Designing a nanobody against an FkbM family methyltransferase

The target is an FkbM family methyltransferase from Tannerella serpentiformis.

Target sequence: MVFEKSEEVDVRTIDSWAAENKVTRIDAMWLDMQGSECATLQASPVIMKTVQVLYTEVNFEETYEGCILYDEYKEWLYSLGFKLVKSEFRWKEQGNALFVRQ

Starting nanobody: EVQLVESGGGLVQPGGSLRLSCTASGMIDNISSMGWYRQAPGNQRELAATITRRGLEIYADSVKGRFTISRDKNTVYLQMNSLKPEDTAVYYCHLRRSYYGYYDEDYWGQGTQVTVSS

Predicted structure:
């Protein structure tokens, strides 16, 4: 939501939103953020620790300038204990992947 | 198949430094990452550091600021500074090959012992 006055628009992380709404866990997420998915999750380590199932858009090529590529996003998720369960290719450059925390 | 040859382990005093190296040979196309995992007695193997094809570096929180990973072609290095007794472990070189996300092939070195002790 953007106010009509010349006000600074607060950007909320998932962690700050969760704290405001007294949400302590999110077990499953579906992300389609056009290349910003990994950065969004990295900004919210508290909620991210609760996530067990992640269905996320992935990019095999740099479809958006500076976006994380699939093999990089996958390595980060593996470092957190996730495993890849399924991947689906929508286009040559993009797809979706399902990760589950072990 | 892929062969990984590791070196650089040893015994060092707390605060000391070691540099590990690992060279890959064989079927080394489609490398998505190379790096290092470690396993202390009684624990599960855990990531220390890895580097992706495009040079993105990923570190375990416990080693950030002290360890630096780098890669030159088929060789990956781990510079370990300010070593602590908690860093004592067998360090395994790891290489992952991926084919457009269809499947991963993981390869492991034989392990090299790093011991940090007075």
């Amino acid at each position: 939501m953007v106010f009509e006055k010349s006000e600074e628009v607060d950007v909320r992380t998932i962690d700050s939103w969760a704290a405001e709404n007294k949400v302590t866990r999110i077990d499953a997420m579906w992300l389609d953020m056009q290349g910003s998915e990994c950065a969004t999750l990295q900004a919210s380590p508290v909620i991210m620790k609760t996530v067990q199932v992640l269905y996320t858009e992935v990019n095999f090529e740099e479809t958006y300038e500076g976006c994380i590529l699939y093999d990089e996003y996958k390595e980060w998720l593996y470092s957190l204990g996730f495993k890849l369960v399924k991947s689906e290719f929508r286009w040559k450059e993009q797809g979706n992947a399902l990760f589950v925390r072990q | 198949e892929v062969q990984l040859v590791e070196s650089g382990g040893g015994l060092v005093q707390p605060g000391g430094s070691l540099r590990l190296s690992c060279t890959a040979s064989g079927m080394i196309d489609n490398i998505s990452s190379m790096g290092w995992y470690r396993q202390a007695p009684g624990n599960q193997r855990e990531l220390a550091a890895t580097i992706t094809r495009r040079g993105l570096e990923i570190y375990a929180d416990s080693v950030k600021g002290r360890f630096t990973i780098s890669r030159d072609k088929n060789t990956v290095y781990l510079q370990m500074n300010s070593l602590k007794p908690e860093d004592t472990a067998v360090y395994y070189c790891h290489l992952r090959r991926s084919y457009y996300g269809y499947y991963d092939e993981d390869y492991w070195g034989q392990g090299t012992q790093v011991t940090v002790s007075s």

Every structure and every verdict on binding here comes from computation, not from experiment.

1. Problem: In the nanobody's CDR2, R53 forms a salt bridge with target D71. Its neighbor R54 bridges to target E62 and E72, lies against L69 and hydrogen-bonds to the C67 backbone. What do R53I and R54P do? Solution: Predicted affinity is far lower, and no reliable binding pose emerges. Removing positive charges that face an acidic patch is the likely cost, and proline may also distort the loop.

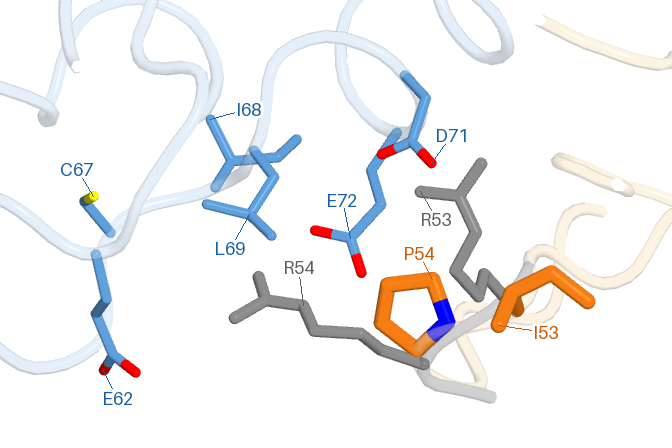
R53I and R54P are overlaid on the earlier pose near target E62, D71 and E72, with old side chains gray, new ones orange and target residues blue. The close-ups each come from a single predicted structure, whose polar contacts are dashed; the text follows the consensus of the predictions, so the two can differ.

2. Problem: The starting sequence remains the working design. Its G101, in CDR3, makes a backbone hydrogen bond to target S87. What if G101E accompanies R54D, which replaces the partner of target E62 and E72? Solution: The variant is far inferior by the score and cannot be placed with confidence. Aspartate probably repels those glutamates, though G101E may contribute.

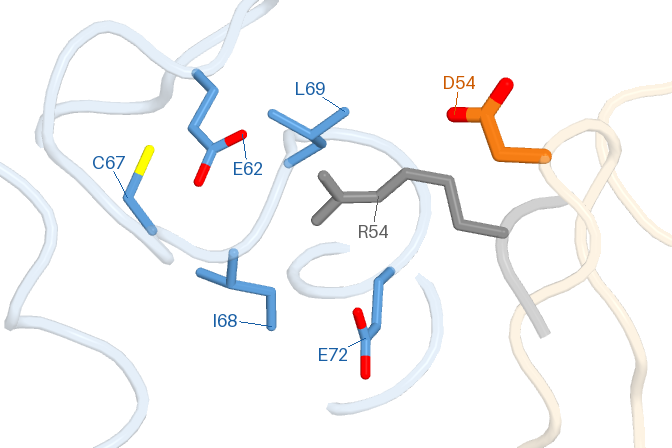
R54D is shown with target E62, L69 and E72.

3. Problem: Binder T52, in CDR2, hydrogen-bonds to target E72 and touches E75, while Y102, in CDR3, rests on target F89. How do T52R and Y102V fare? Solution: They are expected to reduce affinity greatly, and the pose is uncertain. Despite its complementary charge, arginine may be too long for the space threonine occupies.

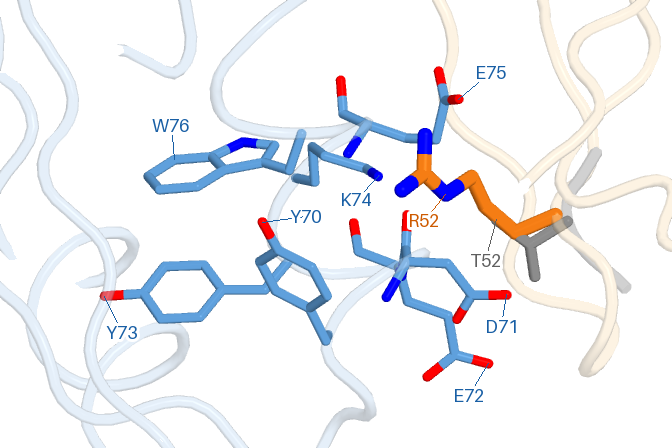
T52R is overlaid on the earlier pose beside target E72 and E75.

4. Problem: In CDR1, S32 touches target D71, whereas Y103 in CDR3 has no lasting contact. What follows from S32D and Y103S? Solution: Predicted affinity is about the same, and neither mutation is kept. D32 still touches target D71 and adds a salt bridge to K74, S103 stays unengaged, and binder Y102 leaves target F89. Gains and losses may cancel.

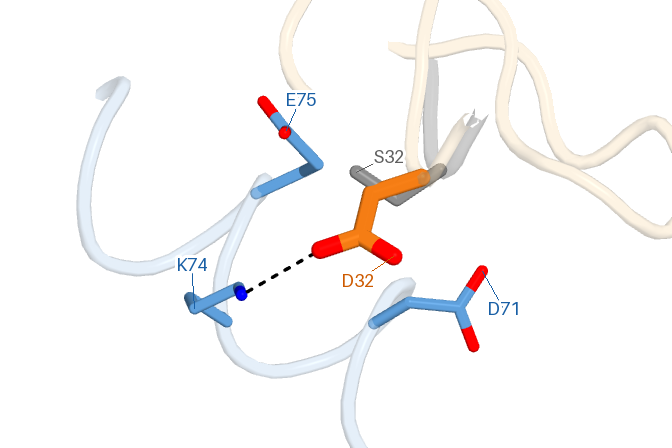
S32D is shown with target D71, K74 and E75.

5. Problem: Binder T52 and R54 both engage target E72, by hydrogen bond and salt bridge respectively. What happens with T52S and R54D? Solution: Predicted affinity falls steeply, with no dependable model of the complex. Serine preserves the hydroxyl, so charge reversal is the stronger suspect, although the lost methyl group could also matter.

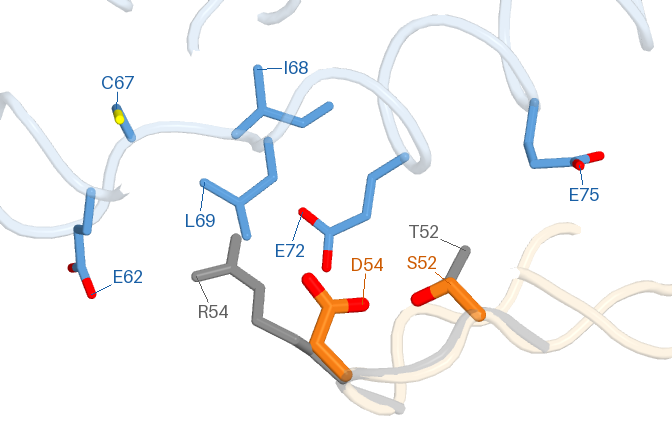
T52S and R54D are overlaid on the earlier pose near target E62, E72 and E75.

6. Problem: S33, in CDR1, hydrogen-bonds to target E75, and binder R54 lies on target L69 while reaching E62 and E72. How does the target receive the rings of S33Y and R54F? Solution: By the score this variant is much inferior, and its placement is unresolved. Phenylalanine cannot form salt bridges, and tyrosine may crowd target E75.

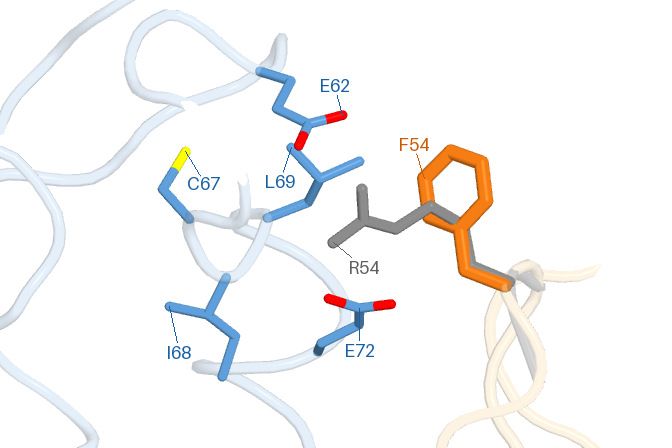
R54F is overlaid on the earlier pose near target E62, L69 and E72.

7. Problem: Binder S33 meets target E75, and I58, in CDR2, sits against target E75 and W76. What comes of adding positive charge through S33R and I58R? Solution: A large reduction in affinity is expected, and no convincing pose is found. Long charged side chains probably fit poorly in these close contacts, even beside a glutamate.

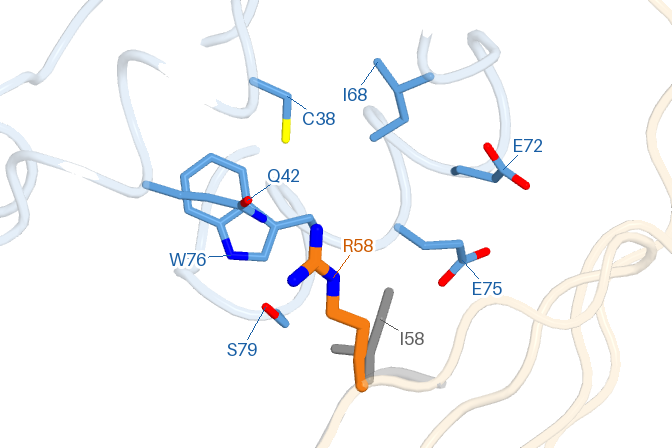
I58R is overlaid on the earlier pose beside target E75, W76 and S79.

8. Problem: Binder T52 contacts target E72 and E75, and binder I58 contacts target E75 and W76. What is the effect of T52N and I58L, which keep one site polar and the other hydrophobic? Solution: Predicted affinity is much lower, without a trustworthy pose. Both original residues branch at the beta carbon and neither replacement does, so shape may matter at one or both sites.

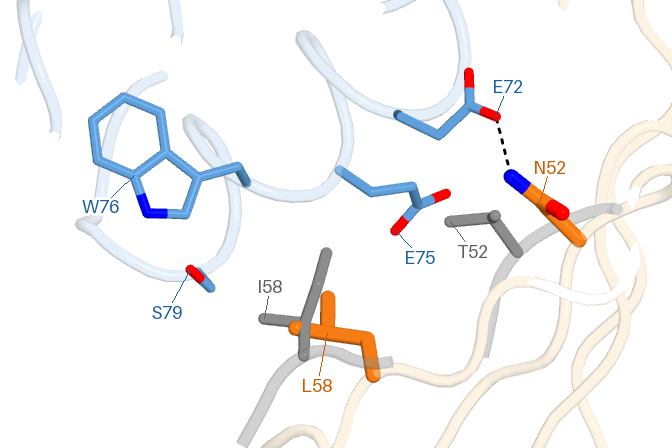
T52N and I58L are shown with target E72, E75 and W76.

9. Problem: Binder S32 touches target D71, and the backbone of binder G101 bonds to target S87. Where do S32F and G101V lead? Solution: The result is far inferior by the score, with no settled docking arrangement. Larger hydrophobic groups may sit badly among these polar partners, or valine may restrict CDR3's shape.

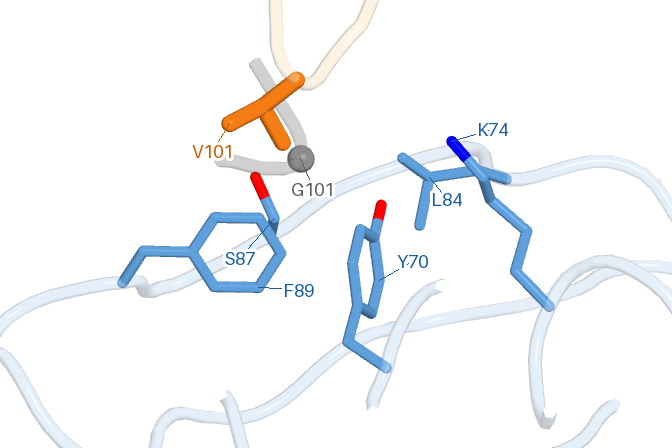
G101V is shown with target K74, S87 and F89.

10. Problem: Y100, in CDR3, only grazes target F60 and F89, while binder S33 bonds to target E75. What should we expect from S33K and Y100M? Solution: This pair is predicted to reduce affinity sharply and leaves the pose in doubt. Lysine, like tyrosine and arginine, may be too large at position 33, though none is tested alone.

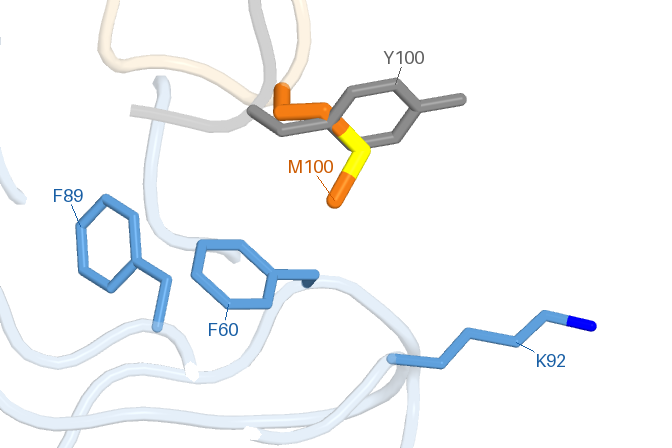
Y100M is shown with target F60, F89 and K92.

11. Problem: L56, in CDR2, leans on target E72, and binder G101 has its backbone bond to target S87. What do L56Y and G101D bring? Solution: Predicted affinity is higher, and this variant becomes the working design. Y56 keeps the contact with target E72 and adds a hydrogen bond to Q42, while D101 only brushes target F89. Binder R54 loses its bond to target C67, and binder Y102 its contact with target F89. Tyrosine's added reach and hydroxyl plausibly help, but the mutations are not tested separately.

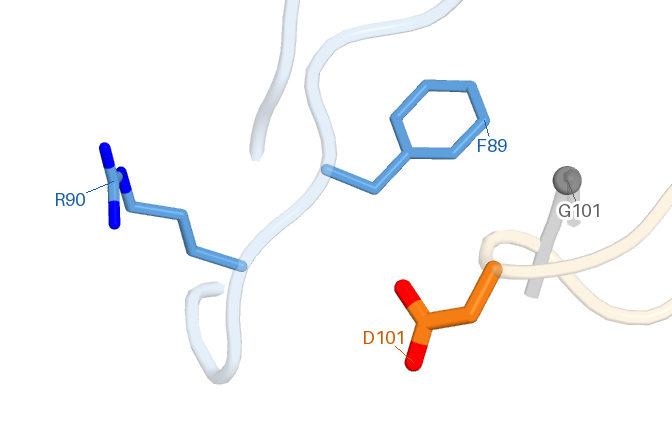
G101D is shown near target F89 and R90, with the old binder overlaid on the new pose.

12. Problem: In CDR3, R96 forms a salt bridge with target E75 and rests on Y78, while R97 has no stable target partner. How do R96H and R97E change things? Solution: They are expected to enhance affinity greatly, and both join the working design. H96 hydrogen-bonds to target E75 and fits against E75 and Y78. The backbone of binder Y100 gains hydrogen bonds to target Y70 and K74, and binder S32 bonds to target E75, although binder D104 loses its salt bridge to target K74. The compact histidine, the altered charge or both may let CDR3 settle more favorably.

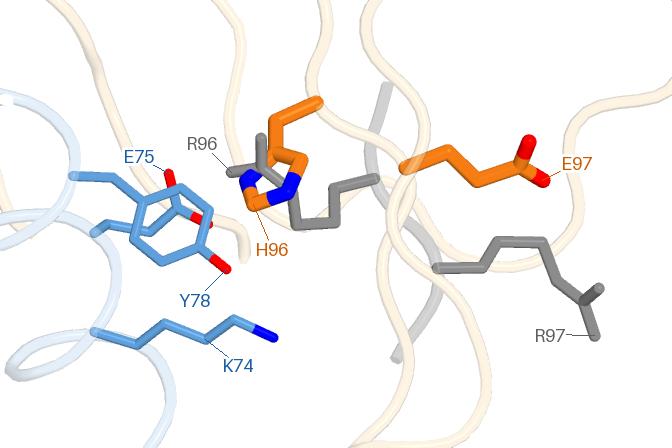
R96H and R97E are shown with target K74, E75 and Y78.

13. Problem: In CDR1, N30 makes no persistent contact, and S33 hydrogen-bonds to and lies against target E75. What about N30S with S33N? Solution: The variant is superior by the score and becomes the working design. N33 makes the same kinds of contact as serine, and S30 stays free. Binder D104 regains its bridge to target K74, while binder S32 loses its bond to target E75. These contacts do not clearly explain the gain.

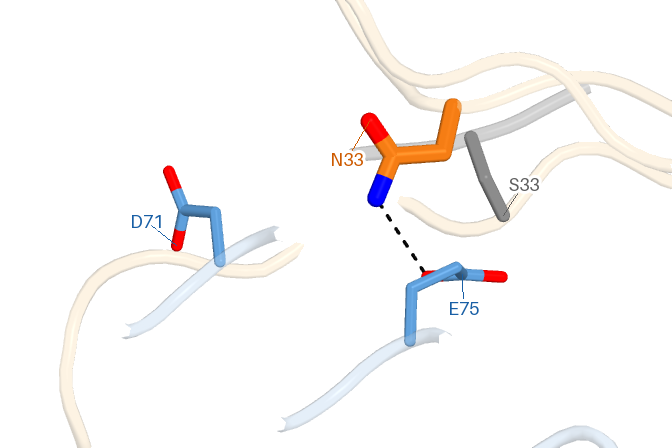
S33N is shown with target D71 and E75.

14. Problem: Binder N33 bonds to target E75, and binder R54 now simply lies against target L69 and E72. How do the hydrophobic mutations N33F and R54L fare? Solution: Predicted affinity is far lower, and the complex cannot be modelled reliably. Phenylalanine probably crowds position 33 and cannot supply its hydrogen bond, while leucine removes positive charge near an acidic surface.

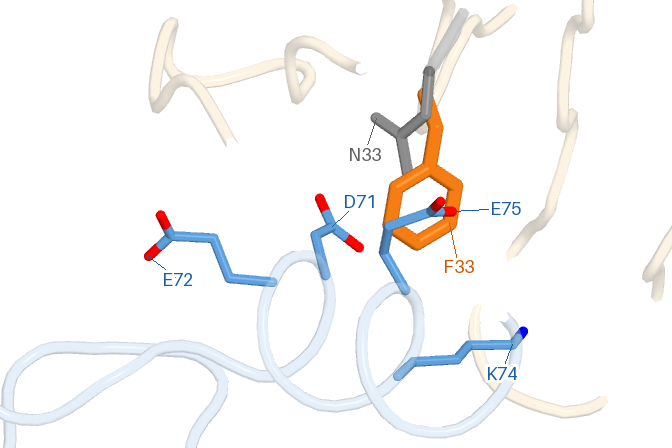
N33F is shown with target D71, K74 and E75.

15. Problem: Binder R54 rests on target L69 and E72. Binder Y56 bonds to target Q42 and now touches both I68 and E72. What results from R54Q and Y56W? Solution: The pair is markedly inferior by the score. Q54 scarcely reaches target D71 and E72, and W56 meets target E72 and W76 without the Q42 bond. Binder T52 also loses its hydrogen bond to target E72, suggesting that CDR2 sits less well.

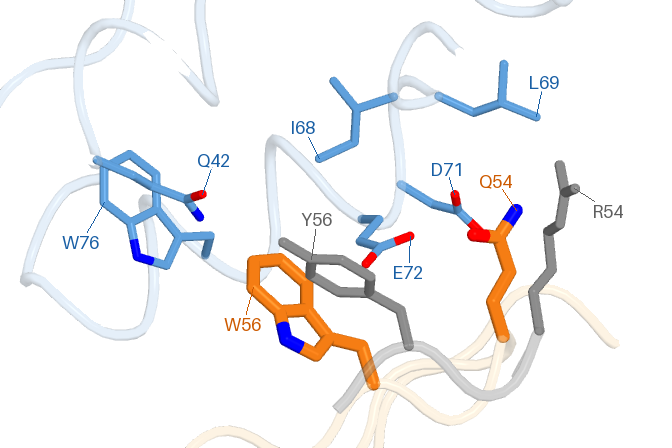
R54Q and Y56W are shown with target Q42, L69, E72 and W76.

16. Problem: Binder Y56 hydrogen-bonds to target Q42, and binder H96 bonds to target E75 while touching Y78. What do Y56I and H96N do? Solution: A steep drop in affinity is predicted. I56 retains only contact with target E72, and N96 bonds to target K74 instead of E75. Binder N33 loses its bond to target E75, and binder I58 parts from target E75 and W76. The two rings may therefore help position neighboring contacts.

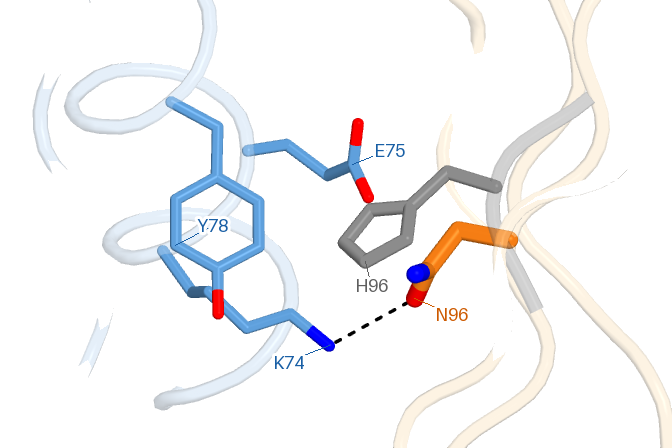
H96N is shown with target K74, E75 and Y78.

17. Problem: D104, in CDR3, bridges to target K74 and hydrogen-bonds to Y78, while binder R54 lies on target L69 and E72. What is the outcome of R54D with D104E? Solution: Predicted affinity is much lower, and no credible pose appears. Repulsion between D54 and target E72 is again plausible, and the longer glutamate may misalign the contacts at position 104.

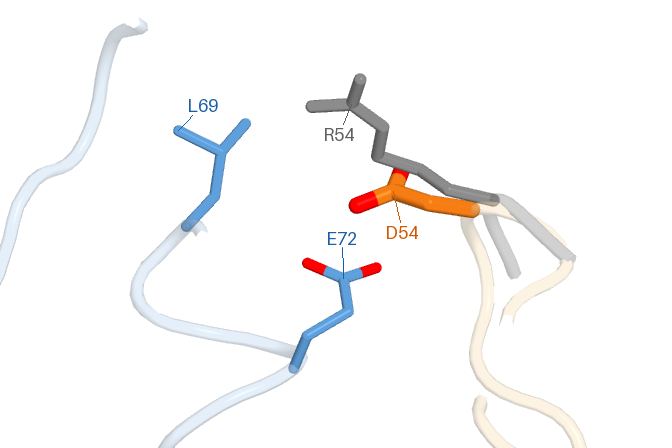
R54D is overlaid on the earlier pose beside target L69 and E72.

18. Problem: T50, in CDR2, only skims target E75, and D106, in CDR3, forms a salt bridge with target K83. How do T50V and D106F compare with the working design? Solution: They are expected to reduce affinity substantially and are not kept. V50 presses against target E75, and F106 trades the salt bridge for contact with target Y78. Binder R54 regains its bridge to target E62, but binder T52 leaves target E75, and binder Y100 loses its backbone bonds to target Y70 and K74. The new contacts apparently cannot make up for the lost polar anchors of CDR3.

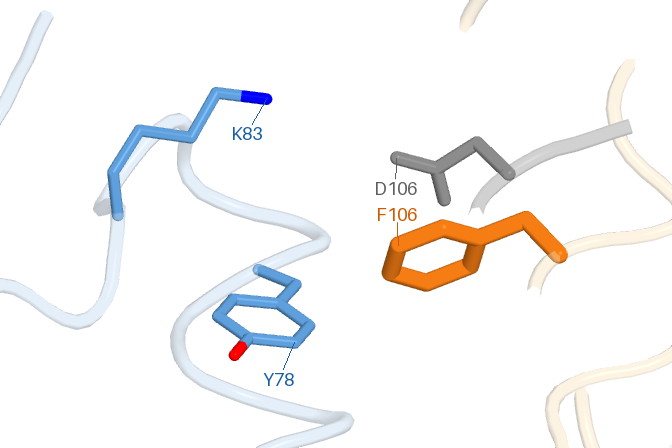
D106F is shown with target Y78 and K83.

The best design overall carries N30S, S33N, L56Y, R96H, R97E and G101D. Its interface is confidently modelled, and its predicted affinity is far higher than that of the starting nanobody.

Final sequence: EVQLVESGGGLVQPGGSLRLSCTASGMIDSISNMGWYRQAPGNQRELAATITRRGYEIYADSVKGRFTISRDKNTVYLQMNSLKPEDTAVYYCHLHESYYDYYDEDYWGQGTQVTVSS

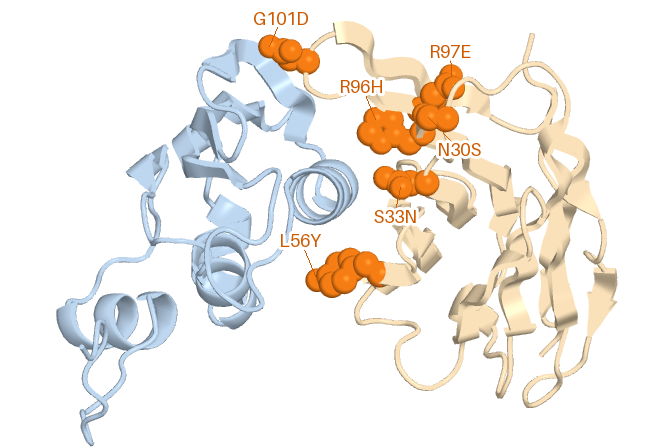
The whole final complex shows the target in pale blue and the binder in pale orange, with side chains that differ from the start as orange spheres.

What, then, does this target want? Mutations come in pairs throughout, so preferences at single positions are inferences. The predictions favor closely fitted contacts along the target helix that includes D71, E72, K74, E75 and Y78. Target E75 takes hydrogen bonds from compact polar residues, binder N33 and H96. In CDR2, the favored pattern has R53 paired with target D71, R54 against target L69 and E72, and the small hydroxyl-bearing T52 bonded to target E72. Binder Y56 extends a hydrogen-bonding ring to target Q42. Hydrophobic I58 covers target E75 and W76, and framework L47 meets target S79.

In CDR3, the predictions favor an aromatic residue accompanied by acidic ones. Binder Y100 lies against target F60 and F89 while its backbone bonds to Y70 and K74. Binder D101 bonds to target S87 in the final model, D104 engages target K74 and Y78, and D106 pairs with target K83.

The predictions disfavor variants that put bulky residues at binder position 33, give up the arginines at 53 or 54, reshape T52 or I58, or replace Y56, H96, D104 or D106 with the alternatives tried. Adding positive charge is no general remedy on this acidic helix, where a side chain seems to need the right size and shape as well.